The surface in question lies on a DUF1659 domain-containing protein from Synergistales. It runs along an exposed strand, through a loop carrying two arginines, and across a helix with several hydrophobic side chains and the loop that follows it. A 73-residue minibinder covers it.

Target: MAVYSPLKSSVVLRLNAGTDLNGKMIVRSVTMARIRPSVDATTLKASTDAIAPLLAYPVIAVEKVGTDTLEAA

Starting binder: QSISRESFKKILEELRKESGGEFDIDIKEDEVFKPDVSAEKFYSFLRALKEISEDKELIAAAMERVKAAKKAQ

Folding the sequences together gives this model.
Amino acid sequence: MAVYSPLKSSVVLRLNAGTDLNGKMIVRSVTMARIRPSVDATTLKASTDAIAPLLAYPVIAVEKVGTDTLEAA
Amino acid sequence: QSISRESFKKILEELRKESGGEFDIDIKEDEVFKPDVSAEKFYSFLRALKEISEDKELIAAAMERVKAAKKAQ
Repeated sequence: MAVYSPLKSSVVLRLNAGTDLNGKMIVRSVTMARIRPSVDATTLKASTDAIAPLLAYPVIAVEKVGTDTLEAA
Repeated sequence: QSISRESFKKILEELRKESGGEFDIDIKEDEVFKPDVSAEKFYSFLRALKEISEDKELIAAAMERVKAAKKAQ
């Protein structure tokens, strides 16, 4: 039986850095590497809320990005 | 008191070097961080990152450096 096994995870914070000359939102990103693949949403939310006050722009999205490896049982 | 953006970028760079590049917070420009933050907020940032990171011991060592720097004032 094959299974997916987590290989790595990161978290991306998307920030609203204002508006360009065409009226489009400028999005800046902060990427935090080597996040625990098993981290639950509640813990991640609490941690990103504690991180947000250091940032010059408001956080508009938190994205968890993972890579799995496919393994044979 | 407060920690300049330059000082906490230096601490983050030391973390990256000590991990051999595996630990990283990818920040494209200095402008995503506020110019100054309180030492307490920066400590809280590291604690929040430790809660979600695979590199807990590395981050704990950085937290001790922040405490030592604050005491030396």

All structures and binding outcomes here come from computational prediction, not experiment. Each step alters the incumbent, the best design so far. Residues belong to the binder unless marked as the target's.

Step 1 is D24T+I25V+E31Q. D24 makes a backbone hydrogen bond with target A33, I25 rests on target M32, and E31 forms a salt bridge with target R28. The variant ranks about level and is not kept. T24 and V25 preserve their contacts, while Q31 gives up the salt bridge, which suggests that this ion pair is dispensable.

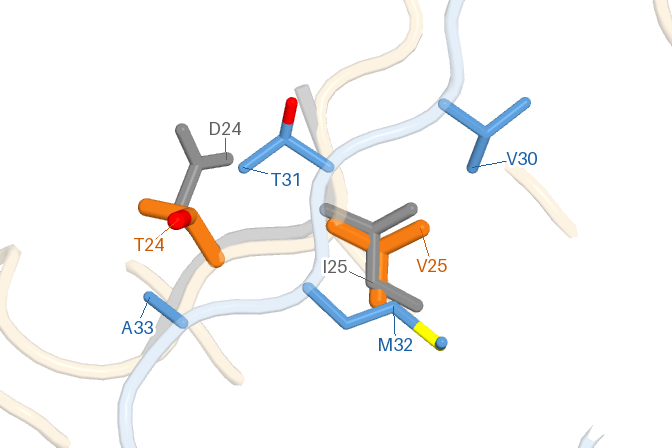
D24T and I25V beside target V30, T31, M32 and A33, with old side chains gray, new ones orange and target residues blue. Dashes in these pictures mark polar contacts in a single prediction; the text goes by what most predictions agree on, which may be fewer bonds.

Step 2 is E22M+F33M+F45Y. E22 grazes target A33 and R34, F33 lies against target L54 and L55, and F45 against target I51 and L54. This is a poorer predicted binder. M22 gains a backbone bond to target A33 and Y45 keeps its partners, but M33 makes only glancing contact. Residues 24 to 26 also lose their hold on the target strand, a plausible cause.

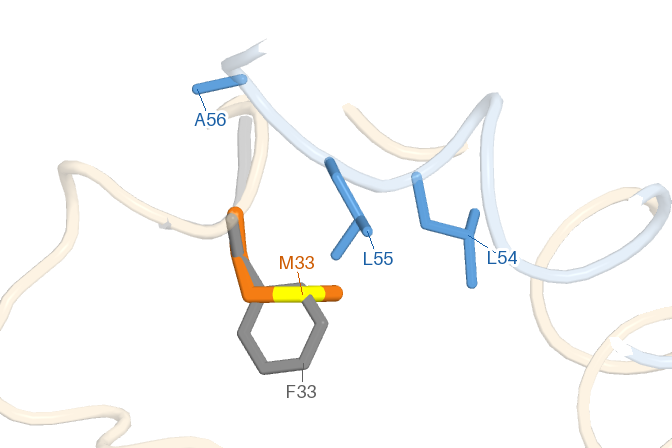
F33M near target L54, L55 and A56.

Step 3 is E31Q+V32I+F33K. E31 pairs with target R28, and F33 covers target L54 and L55. V32 touches target L15, R28 and V30 and bonds to the backbone of target A56. The variant comes out ahead in the prediction and becomes the incumbent.

The loop's contacts shift by one residue. Q31 takes over much of V32's role and adds a hydrogen bond to the backbone of target S29, leaving I32 at the margin. K33 replaces K34 in bonding to the backbone of target L54, I27 reaches target V30, and D30 picks up the salt bridge to target R28. Since E31Q brought no gain in step 1, the benefit probably depends on this rearrangement as a whole.

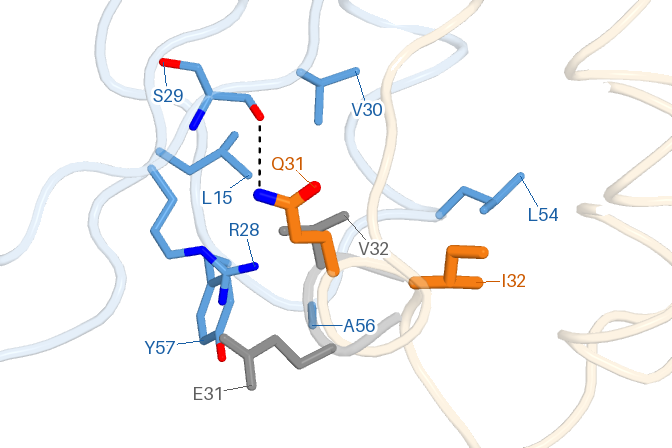
E31Q and V32I with target L15, R28, S29, V30 and A56.

Step 4 is F8Y+D30W+A48Y. F8 skims target L54, D30 pairs with target R28, and A48 sits against target S47 and I51. The design ranks worse. Y8 and W30 find no lasting partner, and Y48 trades target I51 for target A50. The lost salt bridge or the bulk against the target helix could be responsible.

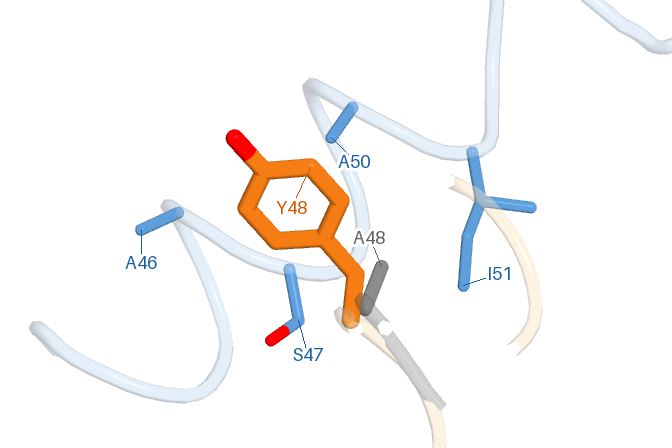
A48Y against target S47, A50 and I51.

Step 5 is F8V+Q31I+E51Q. F8 lightly contacts target L54, Q31 engages target L15, R28, S29 and A56, and E51 bonds to target R36 through backbone. The prediction puts the variant behind. Q51 keeps its bond, but V8 falls out of contact. I31 touches target V30 and stays bonded to target A56, yet its nonpolar side chain cannot supply the bond to target S29, which may matter.

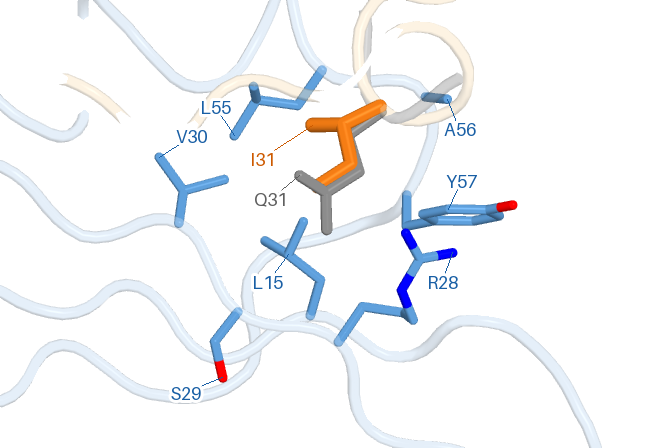
Q31I among target R28, S29, V30 and A56.

Step 6 is D30S+I52P+E54R. D30 pairs with target R28. I52 nestles among target I35, V39, T43, L44 and S47 and bonds to the backbone of target R36, while E54 lies along target R34, R36 and P37. The result ranks far worse, and the binder cannot be placed reliably. Proline lacks an amide hydrogen and disrupts helices, and R54 brings positive charge toward two arginines, so either could upset this region.

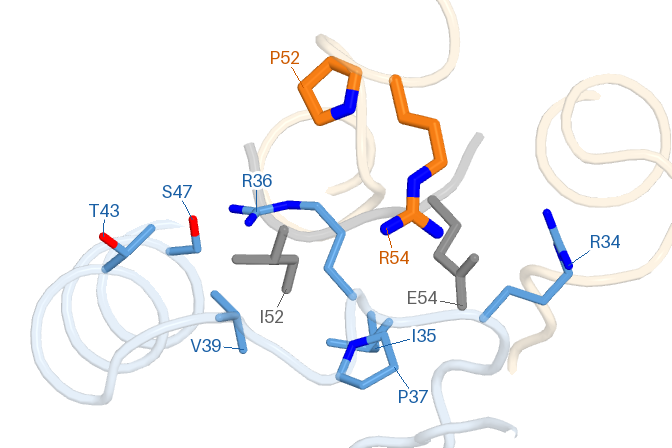
I52P and E54R, laid onto the earlier pose, near target R34, I35, R36 and V39.

Step 7 is E51D+I52V+E54Q. All three old residues bond through backbone to the target's arginine loop, with I52 also filling the adjacent pocket. The variant is a poorer predicted binder. Those bonds survive, but V52 no longer reaches target S47, and Q54 loses target P37 despite a new hydrogen bond to target R34. A less well filled pocket and less negative charge are both likely costs.

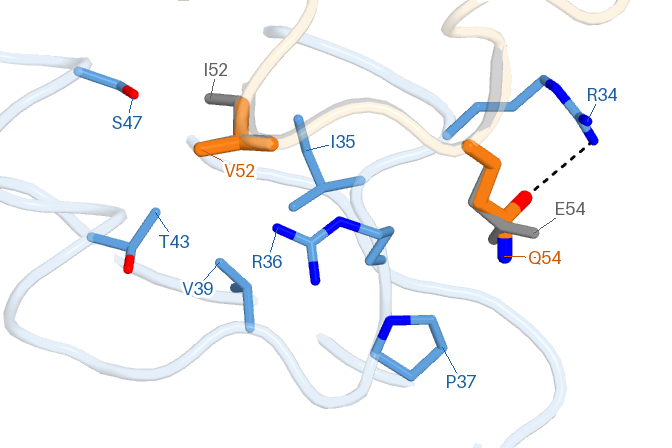
I52V and E54Q with target R34, R36, P37 and S47.

Step 8 is F8Y+D24E. F8 brushes target L54, and D24 bonds to the backbone of target A33. The pair falls far behind in the prediction. Y8 loses its slight contact, E24 keeps its bond, and new contacts appear elsewhere, so the interface does not explain so large a drop.

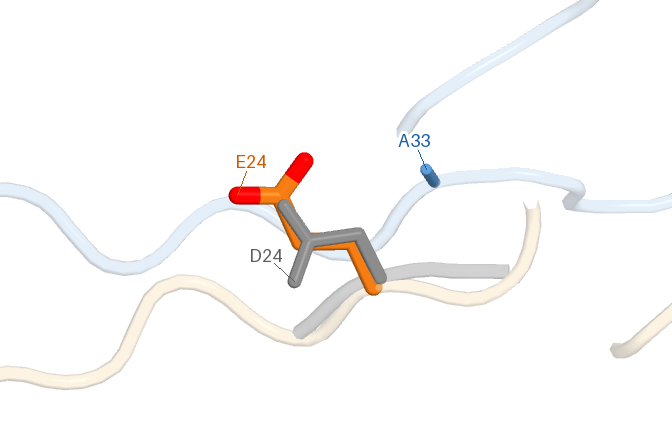
D24E beside target A33.

Step 9 is I25M+K33L. I25 leans on target M32, while K33 bonds to the backbone of target L54 and lies against target L55 and A56. This ranks worse. M25 extends to target V30, but L33 scarcely engages, and I27 and D30 lose their partners. Leucine may look suited to this nonpolar patch, but the loop seems to shift away from the arrangement of step 3.

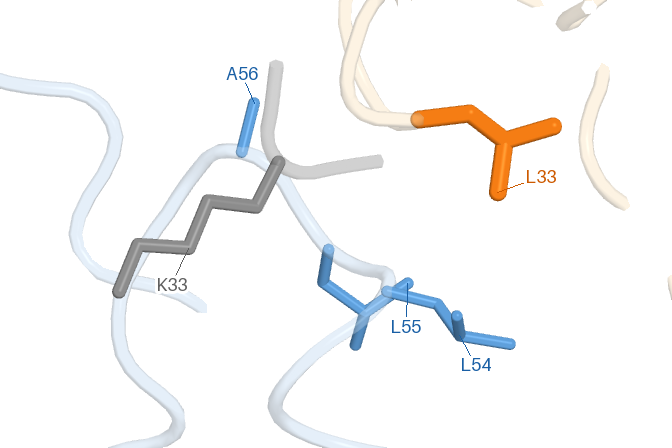
K33L near target L54, L55 and A56, with the old binder laid onto the new pose.

Step 10 is D24T+K28E+L49I. D24 bonds to target A33, while K28 and L49 only graze target R28 and M32, respectively. The variant is a better predicted binder, and all three substitutions are carried forward. Contacts change little, and Q31 even loses target L15. Reversing a positive charge near target R28 may help, as may threonine's liking for extended backbone, but neither is tested alone.

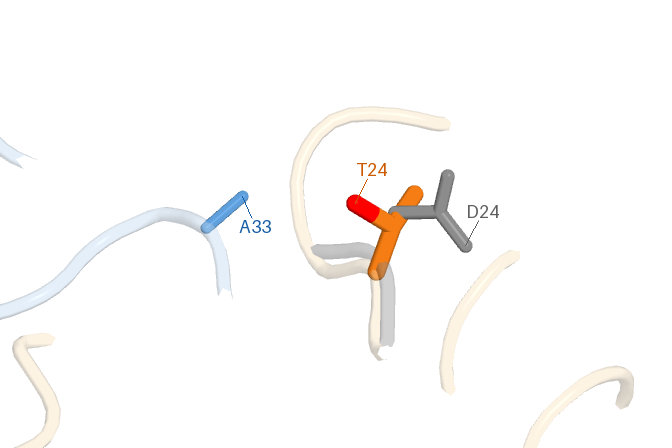
D24T next to target A33.

Step 11 is D36L+K41Q. D36 has no regular contact with the target, and K41 touches target L54. The pair ranks better and gives the new incumbent. L36 stays off the interface and Q41 draws back from target L54, which V37 now contacts. Removing two charges may let this hydrophobic patch close more comfortably, though the evidence is thin.

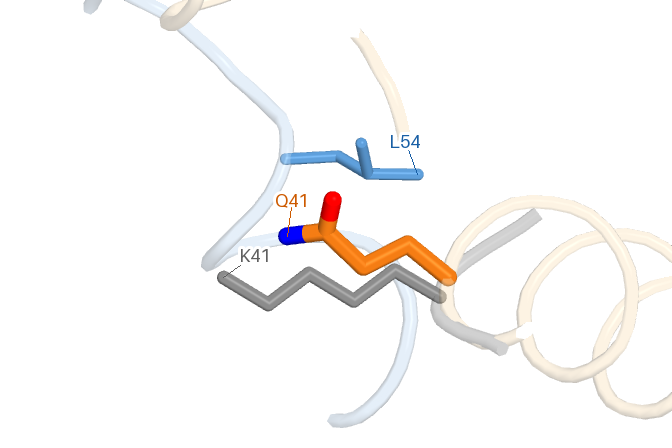
K41Q beside target L54.

Step 12 is E22Q+I32F. In the incumbent, E22 rests against target R34 and I32 skims target L54 and A56. Predicted binding is much poorer. Q22 retreats from the arginine, F32 gains no firm contact, and V37 loses target L54. The missing negative charge or a ring that displaces the loop could account for it.

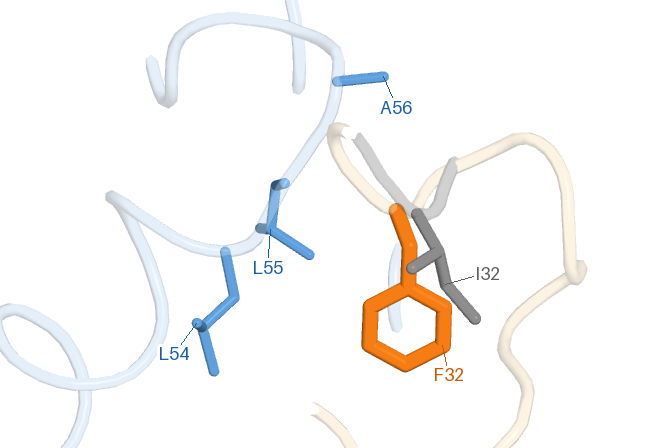
I32F near target L54, L55 and A56.

Step 13 is F8M+F23L+E51L. F8 now sits against target L54, F23 grazes target R34, and E51 has its backbone bond to target R36. The variant comes out behind in the prediction. L23 gains contact with target R34 and L51 with target T43, but M8 leaves the interface and I25 loses target M32. Those hydrophobic losses may outweigh the gains.

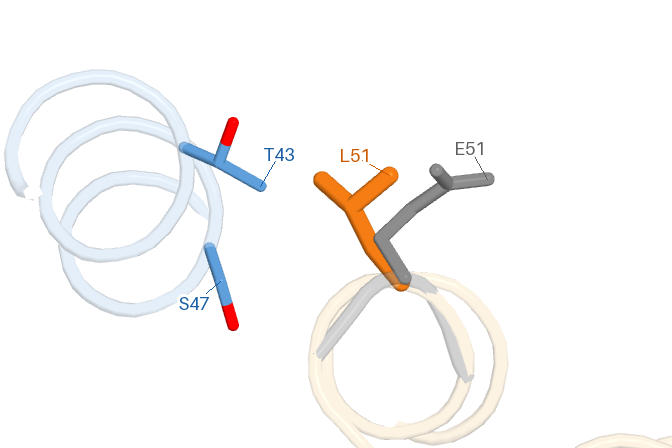
E51L with target T43 and S47.

Step 14 is E6A+E51T. E6 lies away from the target, and E51 bonds to target R36. The ranking is essentially unchanged, so the incumbent stays. A6 makes no contact and T51 keeps the bond, as expected when it comes from the backbone.

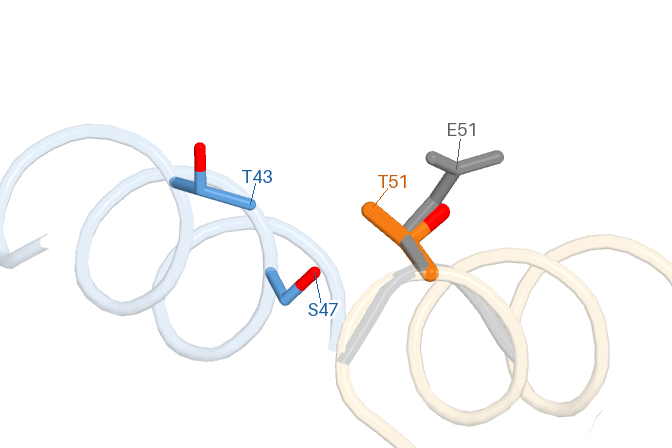
E51T near target T43 and S47.

Step 15 is I25M+E54D. I25 touches target M32, and E54 spans target R34, R36 and P37. The design ranks far worse. M25 again adds target V30. D54 keeps its charge and backbone bond but packs only against target R36, and D55 also loosens from target R34. Side-chain length probably matters at 54, although I25M may share the blame.

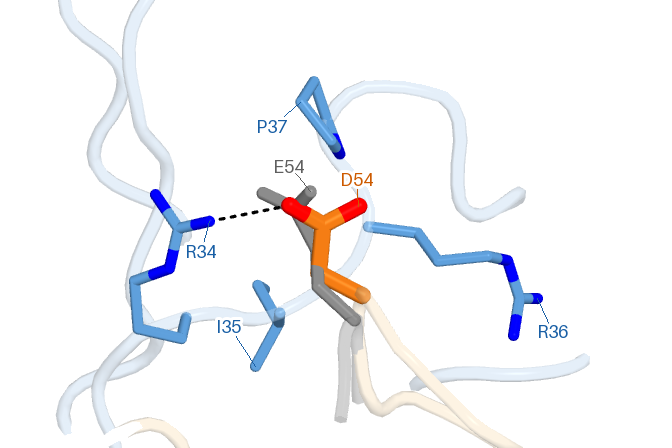
E54D against target R34, R36 and P37.

Step 16 is I27T+F45Y+E54N. I27 touches target V30, F45 covers target I51 and L54, and E54 follows the arginine loop. The prediction leaves this variant far behind. T27 and Y45 keep their partners but put hydroxyls into nonpolar contacts. N54 is shorter, uncharged and misses target P37. Any of these could contribute.

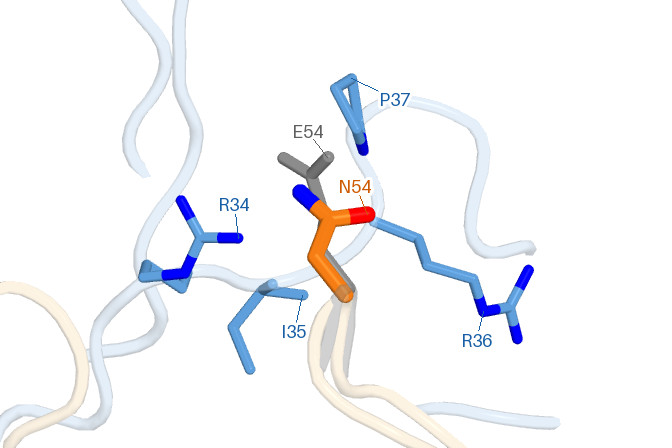
E54N against target R34, R36 and P37.

Step 17 is I27M+Q31K+A48R. I27 meets target V30, Q31 engages target R28, S29 and A56, and A48 fits against target S47 and I51. This is a much poorer predicted binder. M27 and K31 both gain contacts, but K31 puts a positive charge beside target R28. R48, like Y48, trades target I51 for target A50, suggesting little room for a large side chain.

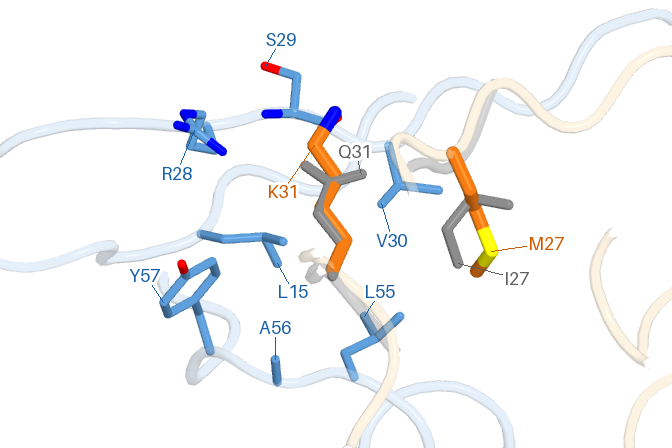
Q31K and I27M with target R28, S29, V30 and L55.

Step 18 is I25V+E51T. I25 contacts target M32, and E51 bonds to target R36. The variant comes out about even in the prediction and is not adopted. Both contacts persist, echoing the tolerance seen in steps 1 and 14.

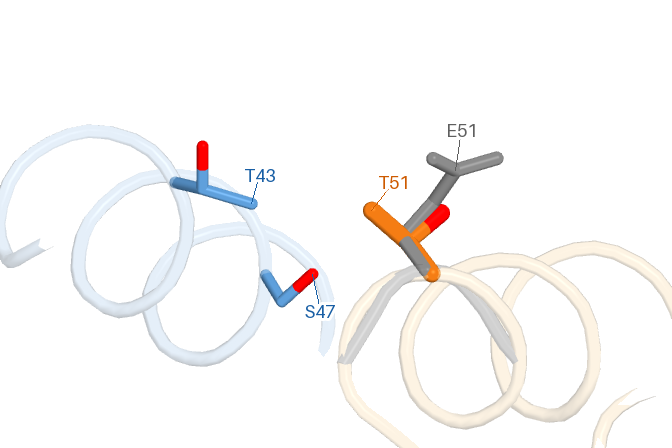
E51T beside target T43 and S47.

Step 19 is I52P+E54Q. I52 fills the pocket by target I35 and V39, and E54 lies against the target's arginines. It ranks far worse, with no dependable placement of the binder. E54Q still allowed docking in step 7, so the proline, shared with step 6, is the likelier cause.

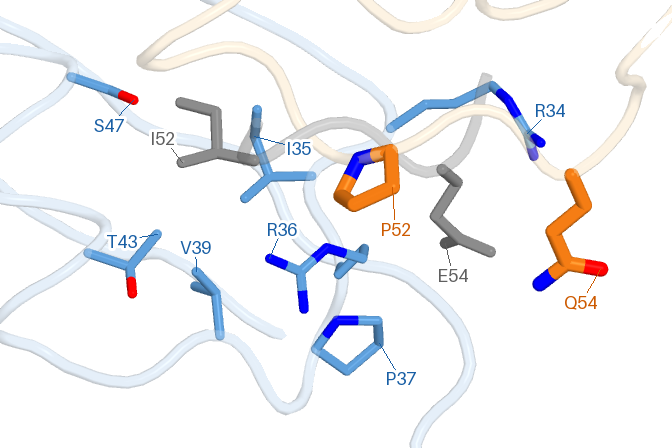
I52P and E54Q, laid onto the earlier pose, near target R34, I35, R36 and V39.

The best design is the incumbent from step 11, carrying D24T+K28E+E31Q+V32I+F33K+D36L+K41Q+L49I. It ranks far better than the start, and its interface is predicted with confidence.

Final binder: QSISRESFKKILEELRKESGGEFTIDIEEDQIKKPLVSAEQFYSFLRAIKEISEDKELIAAAMERVKAAKKAQ

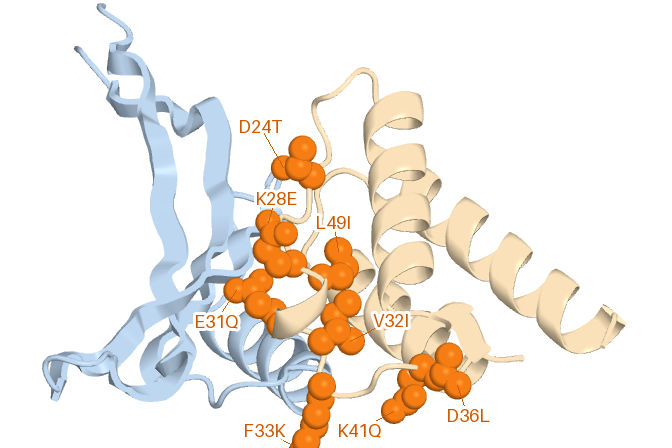
The final complex, target pale blue and binder pale orange, with side chains that differ from the start as orange spheres.

The predictions favor a binder that combines backbone pairing with closely fitted hydrophobic side chains. Residues 24 and 26 bond to the backbone of target A33 and T31, with isoleucine or valine at 25 over target M32 and isoleucine at 27 over target V30. Q31 and K33 secure the loop against target S29, L54 and A56. F8, V37 and F45 gather around target L54, a small alanine suits 48, and isoleucine at 52 fills the pocket by target I35 and V39.

Acidic side chains are favored near the target's arginines: D30 at target R28, and E22, D55 and a full-length glutamate at 54 around target R34. Position 51 works through its backbone and accepts threonine. The predictions argue most clearly against proline at 52, and also against shortening or neutralizing E54, bulk at 48, and added positive charge near the arginines. Since every substitution arrived with others, these single-position preferences remain inferences.